The target is a Nudix hydrolase domain-containing protein from Chloroflexota.

Target sequence: MTWRPSAYGLCFDDQGRVLLLDNTYNGRCEFPGGGVEIWESLSEAVVREVWEETGLYVTIGRMFHTQEAFYLTPGGSHWHVLQHYFFVTVDGGDLRDSIIPGEYAQNPHWADTHTLQPDDLTIGWDALQVALSQR

Starting minibinder: MKAIVELRRDGDELYAVVRTKDDAGVIHPPEIVQITEEEAEEIRALADRYGLMQDDDGEYGGYSALIDQPAALAELAEILARN

Modelled complex:
């Protein structure tokens, strides 16, 4: 059993859309984000992950939601995942695919929040509901 | 200066993704180097020899190590410079 801190950024545009990535392994979508490295803060991890996965530079906003999950990885490991969700605002860059080789999170795009369903997201459906209630 | 080296596969290709944080606390864009299986084994052995913190338990079986000693950083750079 391993503790896994993770951090994600929710970025909304002025048309009611949210920035998502396709998970090319399971066919669902994800918010930009991922594991927090031992040497960075949660906020630093969000900014780094957004840039690596999408090419965007963002200003970090407030953390608005936390959630835990118990996850059995495909490699057979048991993770206790600590998820931290932040609002972020784009302040530069251009969308592009992840620079990380073999990355399953690809094709960053703006998705209409009104048409999303729980099964569209790998994780973070509850975080999305909280974010929408606070906009 | 510290680094985290992550070993990643993309099809038949193997890569070292190196993320560094300098002494001023600045995190730099990753350096991405295609490596061989032998070089990946050398990186793992390097981490073992220096007793570095390692994670061979990535979500899809990935490996990473914290390279936080100057001599280990120099050896990592030498391995990666072959490519």
């Amino acid at each position: 059993m391993t503790w896994r801190p993770s951090a994600y950024g929710l970025c909304f545009d002025d048309q009611g859309r949210v920035l998502l990535l396709d998970n090319t392994y399971n066919g669902r979508c994800e918010f930009p984000g991922g594991g927090v490295e031992i040497w960075e803060s949660l906020s630093e991890a969000v900014v780094r992950e957004v840039w690596e996965e999408t090419g965007l530079y963002v200003t970090i906003g407030r953390m608005f939601h936390t959630q835990e999950a118990f996850y059995l990885t495909p490699g057979g490991s048991h993770w206790h995942v600590l998820q931290h969700y932040f609002f972020v605002t784009v302040d530069g860059g251009d969308l592009r695919d992840s620079i990380i080789p073999g990355e399953y999170a690809q094709n960053p795009h703006w998705a209409d929040t009104h048409t999303l369903q729980p099964d569209d997201l790998t994780i973070g459906w509850d975080a999305l509901q909280v974010a929408l209630s606070q906009r | 200066m510290k680094a985290i080296v992550e070993l990643r596969r993309d099809g038949d290709e193997l890569y070292a993704v190196v993320r560094t944080k300098d002494d001023a606390g600045v995190i730099h864009p990753p350096e991405i180097v295609q490596i061989t299986e032998e070089e990946a084994e050398e990186i793992r052995a390097l981490a073992d020899r220096y007793g570095l913190m390692q994670d061979d338990d990535g979500e899809y079986g990935g490996y990473s190590a914290l390279i936080d000693q100057p001599a280990a950083l120099a050896e990592l750079a030498e391995i990666l410079a072959r490519n």

All structures and outcomes here are computed predictions of the interface, untested by experiment.

Problem: What does L66→F do on the binder's fourth strand?

Solution: The variant ranks better and becomes the incumbent, the design to beat. Leucine touches only the target's I38, whereas phenylalanine also reaches W39, probably covering this hydrophobic pair more fully. Binder V17 also gains contact with target P101.

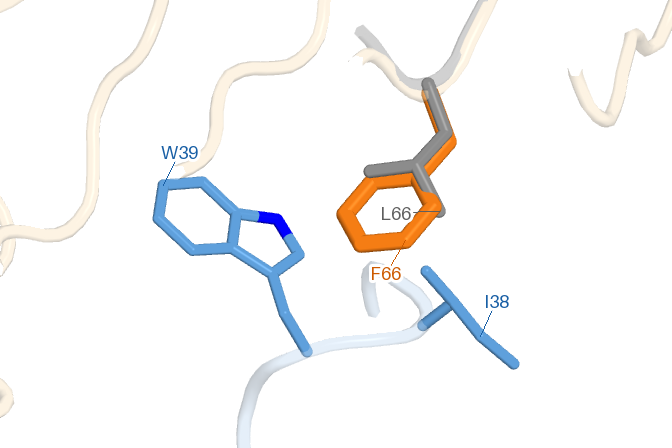
L66→F beside target I38 and W39, with the old side chain gray, the new one orange and target residues blue. Here and below, any dashes link polar atoms that lie close in one sampled model; a bond that most other predictions lack is treated as absent in the text.

Problem: How does E59→T fare in a binder loop?

Solution: It ranks about level, so the incumbent stays. Glutamate hydrogen-bonds to target Y71 and rests against Y71 and W79. Threonine makes no lasting contact, which suggests that those interactions bring little net benefit.

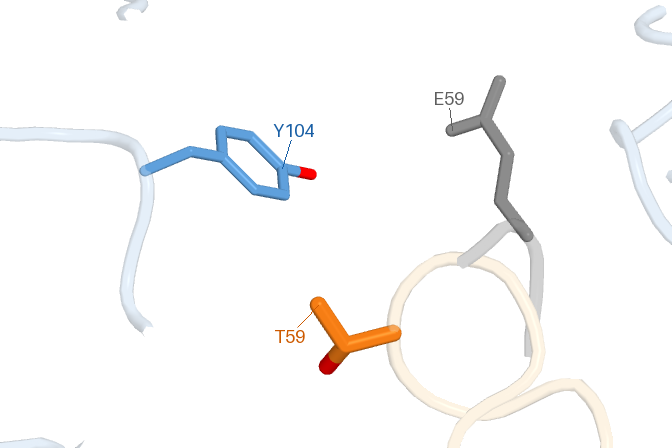
E59→T near target Y104, with the old binder superimposed on the new pose.

Problem: What comes of D10→E on the binder's first strand?

Solution: The ranking hardly moves, and the change is dropped. Both acids lie against target P101 and G102. The longer glutamate adds a hydrogen bond to the G102 backbone, while binder V17 loses touch with P101.

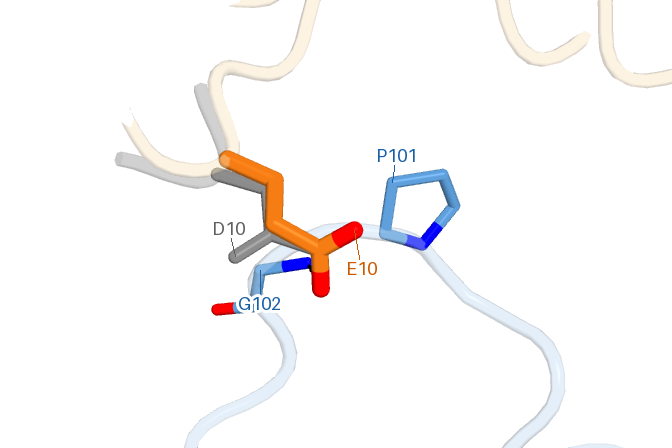
D10→E beside target P101 and G102.

Problem: What if the first strand takes both K2→R and D10→A?

Solution: The pair is expected to help, and both enter the incumbent. Arginine settles against target W39, which lysine only grazes. Alanine keeps target P101 but gives up G102, and binder V17 loses its P101 contact. Arginine's flat charged group may suit the tryptophan ring, but neither change can be credited separately.

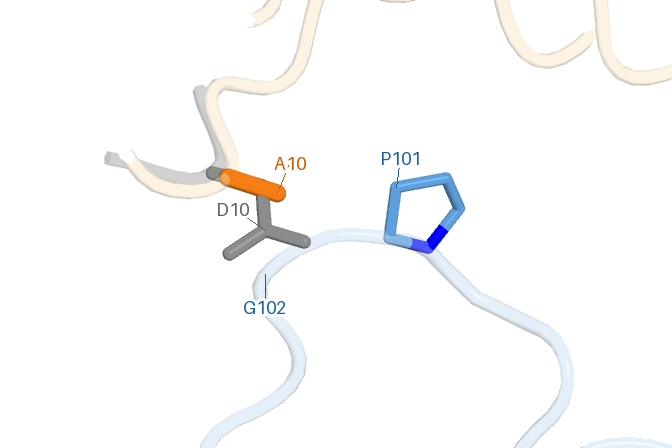
D10→A beside target P101 and G102.

Problem: Where does R19→Q, on the binder's second strand, rank?

Solution: Far worse than the incumbent. Arginine forms salt bridges with target E37 and E52 and lies against W39 and the like-charged R48. Glutamine retains W39 and a hydrogen bond to E52, but cannot balance the acids' charge, a likely reason for the drop. Nearby, binder K21 and I27 lose target E44, and I27 also loses W39.

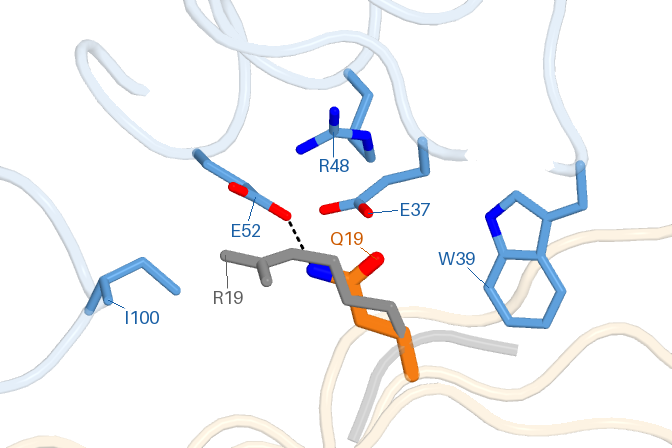
R19→Q among target E37, W39, R48, E52 and I100.

Problem: What happens with R19→M together with I32→L on the third strand?

Solution: This variant ranks far worse and is discarded. In the incumbent, R19 bridges two target acids and I32 sits against target I99 and P101. The variant cannot be placed reliably on the target, so its contacts are unknown and the blame cannot be divided.

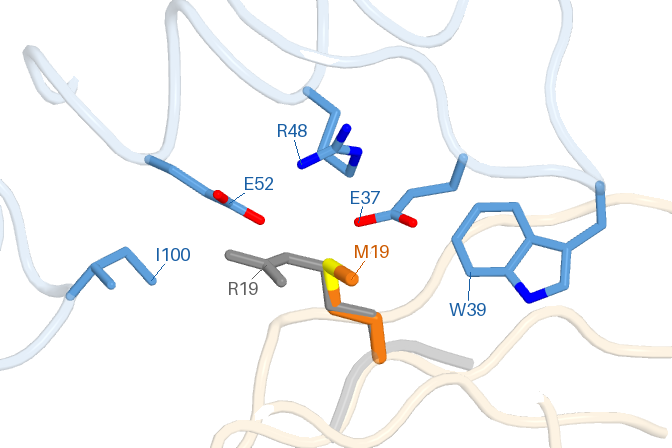
R19→M near target E37, W39, R48, E52 and I100, with the variant superimposed on the earlier design's pose.

Problem: How does the binder respond to Y15→K on its second strand?

Solution: The change is expected to hurt, so tyrosine stays. Both residues touch target P101, but a flat aromatic ring probably fits against proline better than a flexible, charged chain does. Binder I32 also loses target I99, while binder V17 gains P101.

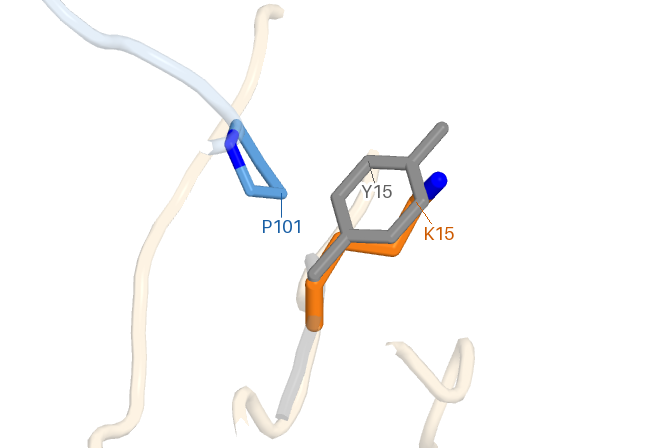
Y15→K beside target P101.

Problem: What is the effect of I4→Y on the first strand with K21→N on the second?

Solution: Together they rank far worse, and neither is kept. Tyrosine preserves isoleucine's contacts with target E37 and W39. Asparagine still touches W39 but lacks lysine's hydrogen bond to that residue's backbone and its salt bridge to target E44. Binder R8, I32 and E59 lose interactions too. The cause could be lysine's lost reach and charge, tyrosine's bulk, or both.

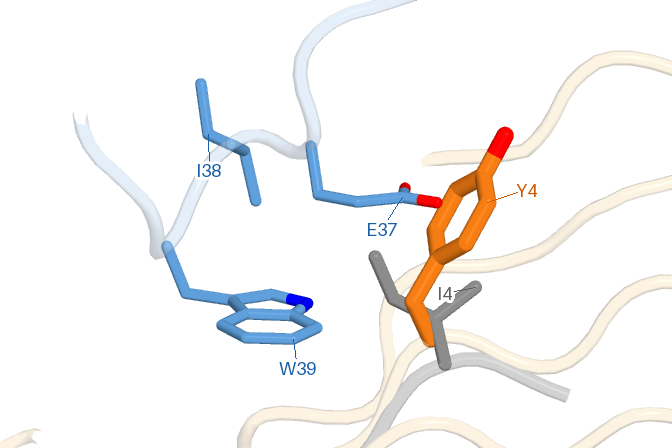
I4→Y beside target E37, I38 and W39.

Problem: What does I27→T do in a binder loop?

Solution: It ranks worse. Isoleucine leans on target W39 and E44, while the smaller, more polar threonine finds no stable partner, suggesting that nonpolar bulk matters here. Packing also lapses between binder R19 and target R48, and between binder D57 and target S77.

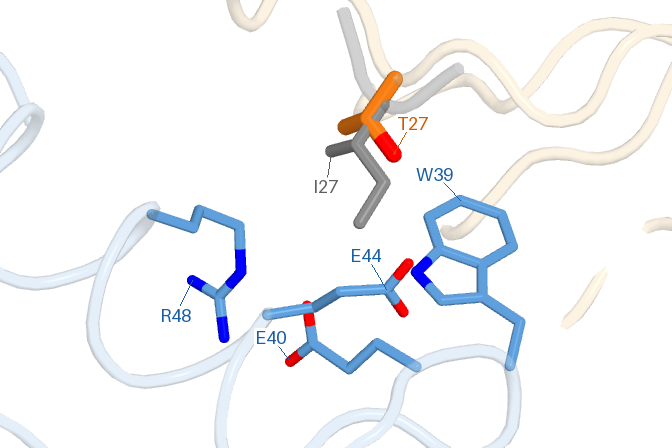
I27→T near target W39, E40, E44 and R48.

Problem: How does the loop change D57→E compare with the incumbent?

Solution: It ranks better and is carried forward. Aspartate has a backbone hydrogen bond with target R4, and both touches and hydrogen-bonds to target S77. Glutamate keeps the R4 bond and trades S77 for a backbone hydrogen bond with target W79, perhaps because the loop sits more comfortably. The gain comes despite binder R8 losing its salt bridge to target E103.

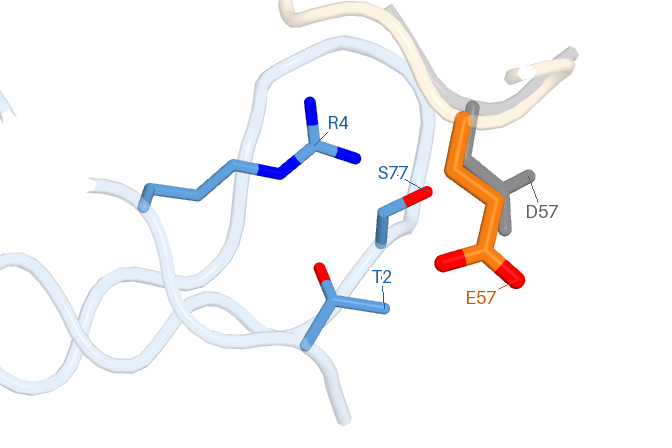
D57→E near target T2, R4 and S77.

Problem: What does R19→M do by itself?

Solution: It is expected to hurt badly, and arginine remains. Methionine lies against target E37 and W39 but forms neither salt bridge. Among other shifts, binder K21 loses its bridge to target E44, while binder R8 regains its bridge to target E103. As with glutamine, missing positive charge is the likely cause, outweighing any relief from repulsion by target R48.

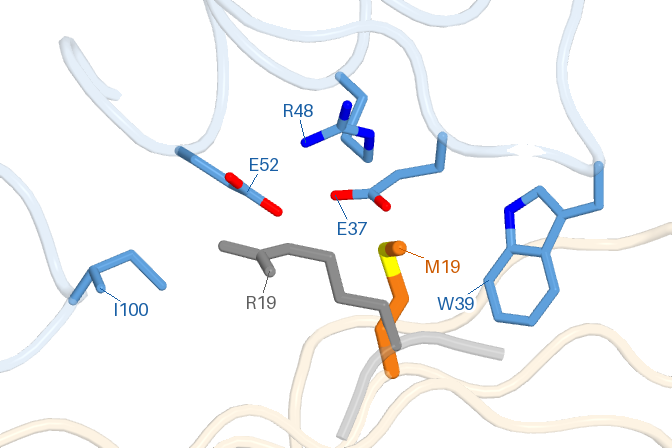
R19→M among target E37, W39, R48, E52 and I100.

Problem: What follows from V17→L on the binder's second strand?

Solution: The variant ranks worse. Valine only brushes target I100 and P101, whereas leucine presses against both. The contacts do not explain the decline, though valine's greater preference for strands may play a part.

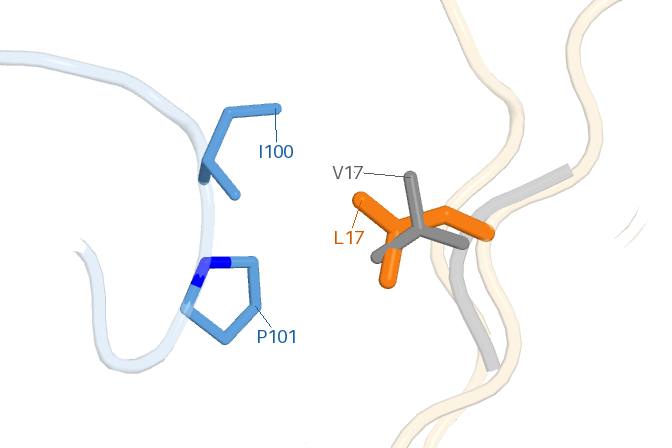
V17→L beside target I100 and P101.

Problem: How does K21→R fare on the same strand?

Solution: It roughly ties, leaving the incumbent in place. Arginine reproduces lysine's packing against target W39, its hydrogen bond to the W39 backbone and its salt bridge with target E44. Either long, positive side chain appears to serve.

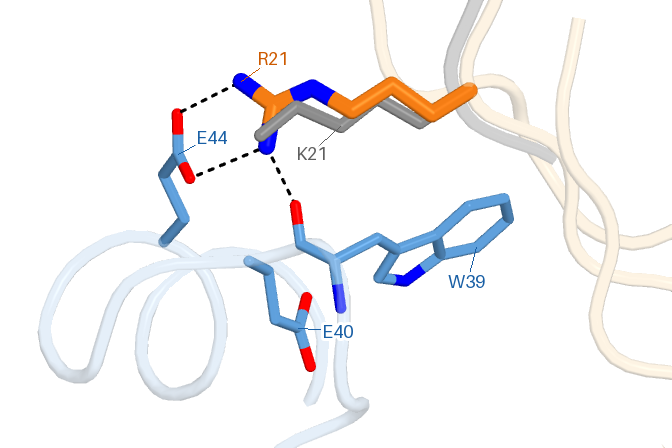
K21→R near target W39, E40 and E44.

Problem: What about R8→K on the binder's first strand?

Solution: The change is expected to be neutral and is not adopted. Arginine rests on target I100 and hydrogen-bonds to the backbone of target P101, while lysine only skims these and E103. Binder V17 gains contact with I100, which may compensate.

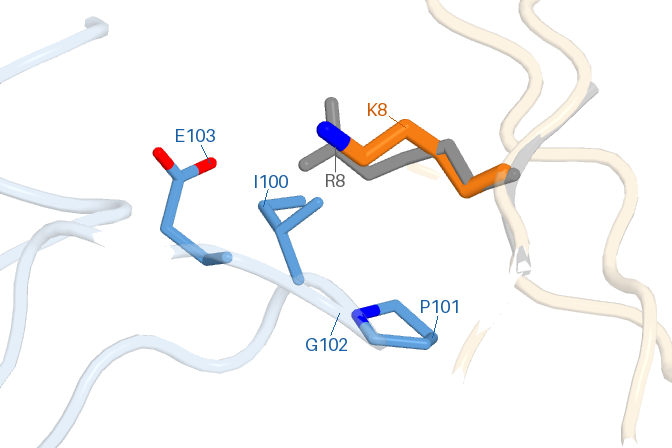
R8→K near target I100, P101, G102 and E103.

Problem: Where does P30→L, in a binder loop, leave the design?

Solution: It ranks worse, so proline is retained. Both residues touch target I99, but with leucine, binder I27 loses target W39 and E44 and binder R19 loses target R48, even as binder R8 and V17 gain contacts. Proline's rigidity may hold the loop in a shape that positions I27.

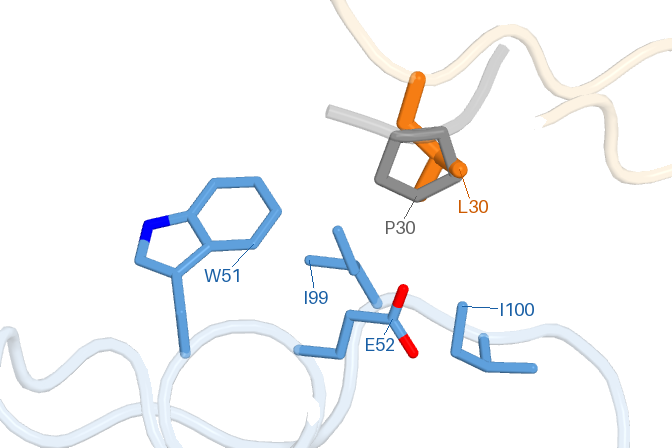
P30→L near target W51, E52, I99 and I100.

Problem: What results from R9→G on the first strand plus Y15→R on the second?

Solution: The combination is expected to hurt and is set aside. Glycine loses R9's faint contact with target P101 and G102, while R15 still meets P101 as tyrosine does. Binder R19 loses its bridge to target E37, and binder A10 and I27 shed contacts as V17 and M53 gain them. A loosened strand or the missing aromatic ring could be responsible.

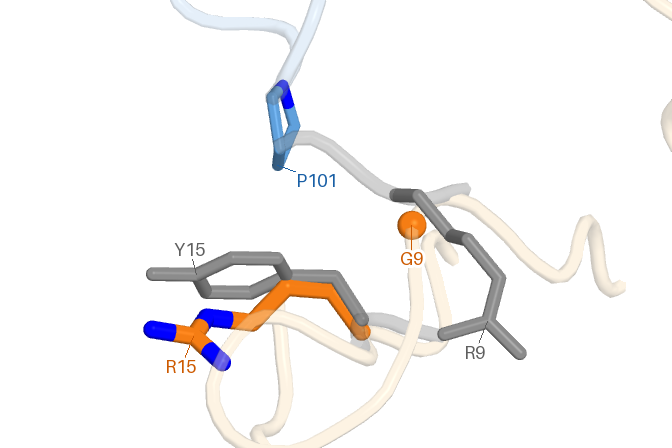
Y15→R and R9→G beside target P101.

The best design combines L66→F, K2→R, D10→A and D57→E. It ranks far better than the start, and its interface is predicted with confidence.

Final sequence: MRAIVELRRAGDELYAVVRTKDDAGVIHPPEIVQITEEEAEEIRALADRYGLMQDDEGEYGGYSAFIDQPAALAELAEILARN

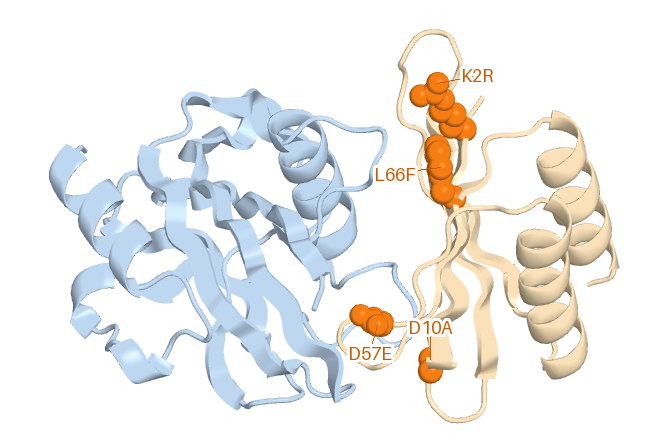
The final complex, with the target pale blue, the binder pale orange and side chains that differ from the start as orange spheres.

The predictions favor a binder that surrounds target W39 with nonpolar surface and meets the neighboring acids with positive charge. On the binder, that means an aromatic F66 against target I38 and W39, a hydrophobic I27 and, most clearly, R19 bridging target E37 and E52. Binder position 21 accepts lysine or arginine opposite target E44. Along the target's I99–P101 loop, the preferred binder residues are an aromatic Y15, a compact V17 and a rigid P30. Near target R4 and W79, glutamate is favored over aspartate at binder position 57, while positions 8, 10 and 59 tolerate the alternatives tried.

The predictions argue against a neutral residue at binder position 19, a small polar one at 27, a positive one at 15, leucine at 17 or 30, and I4→Y paired with K21→N. Extra contact alone does not ensure a better ranking.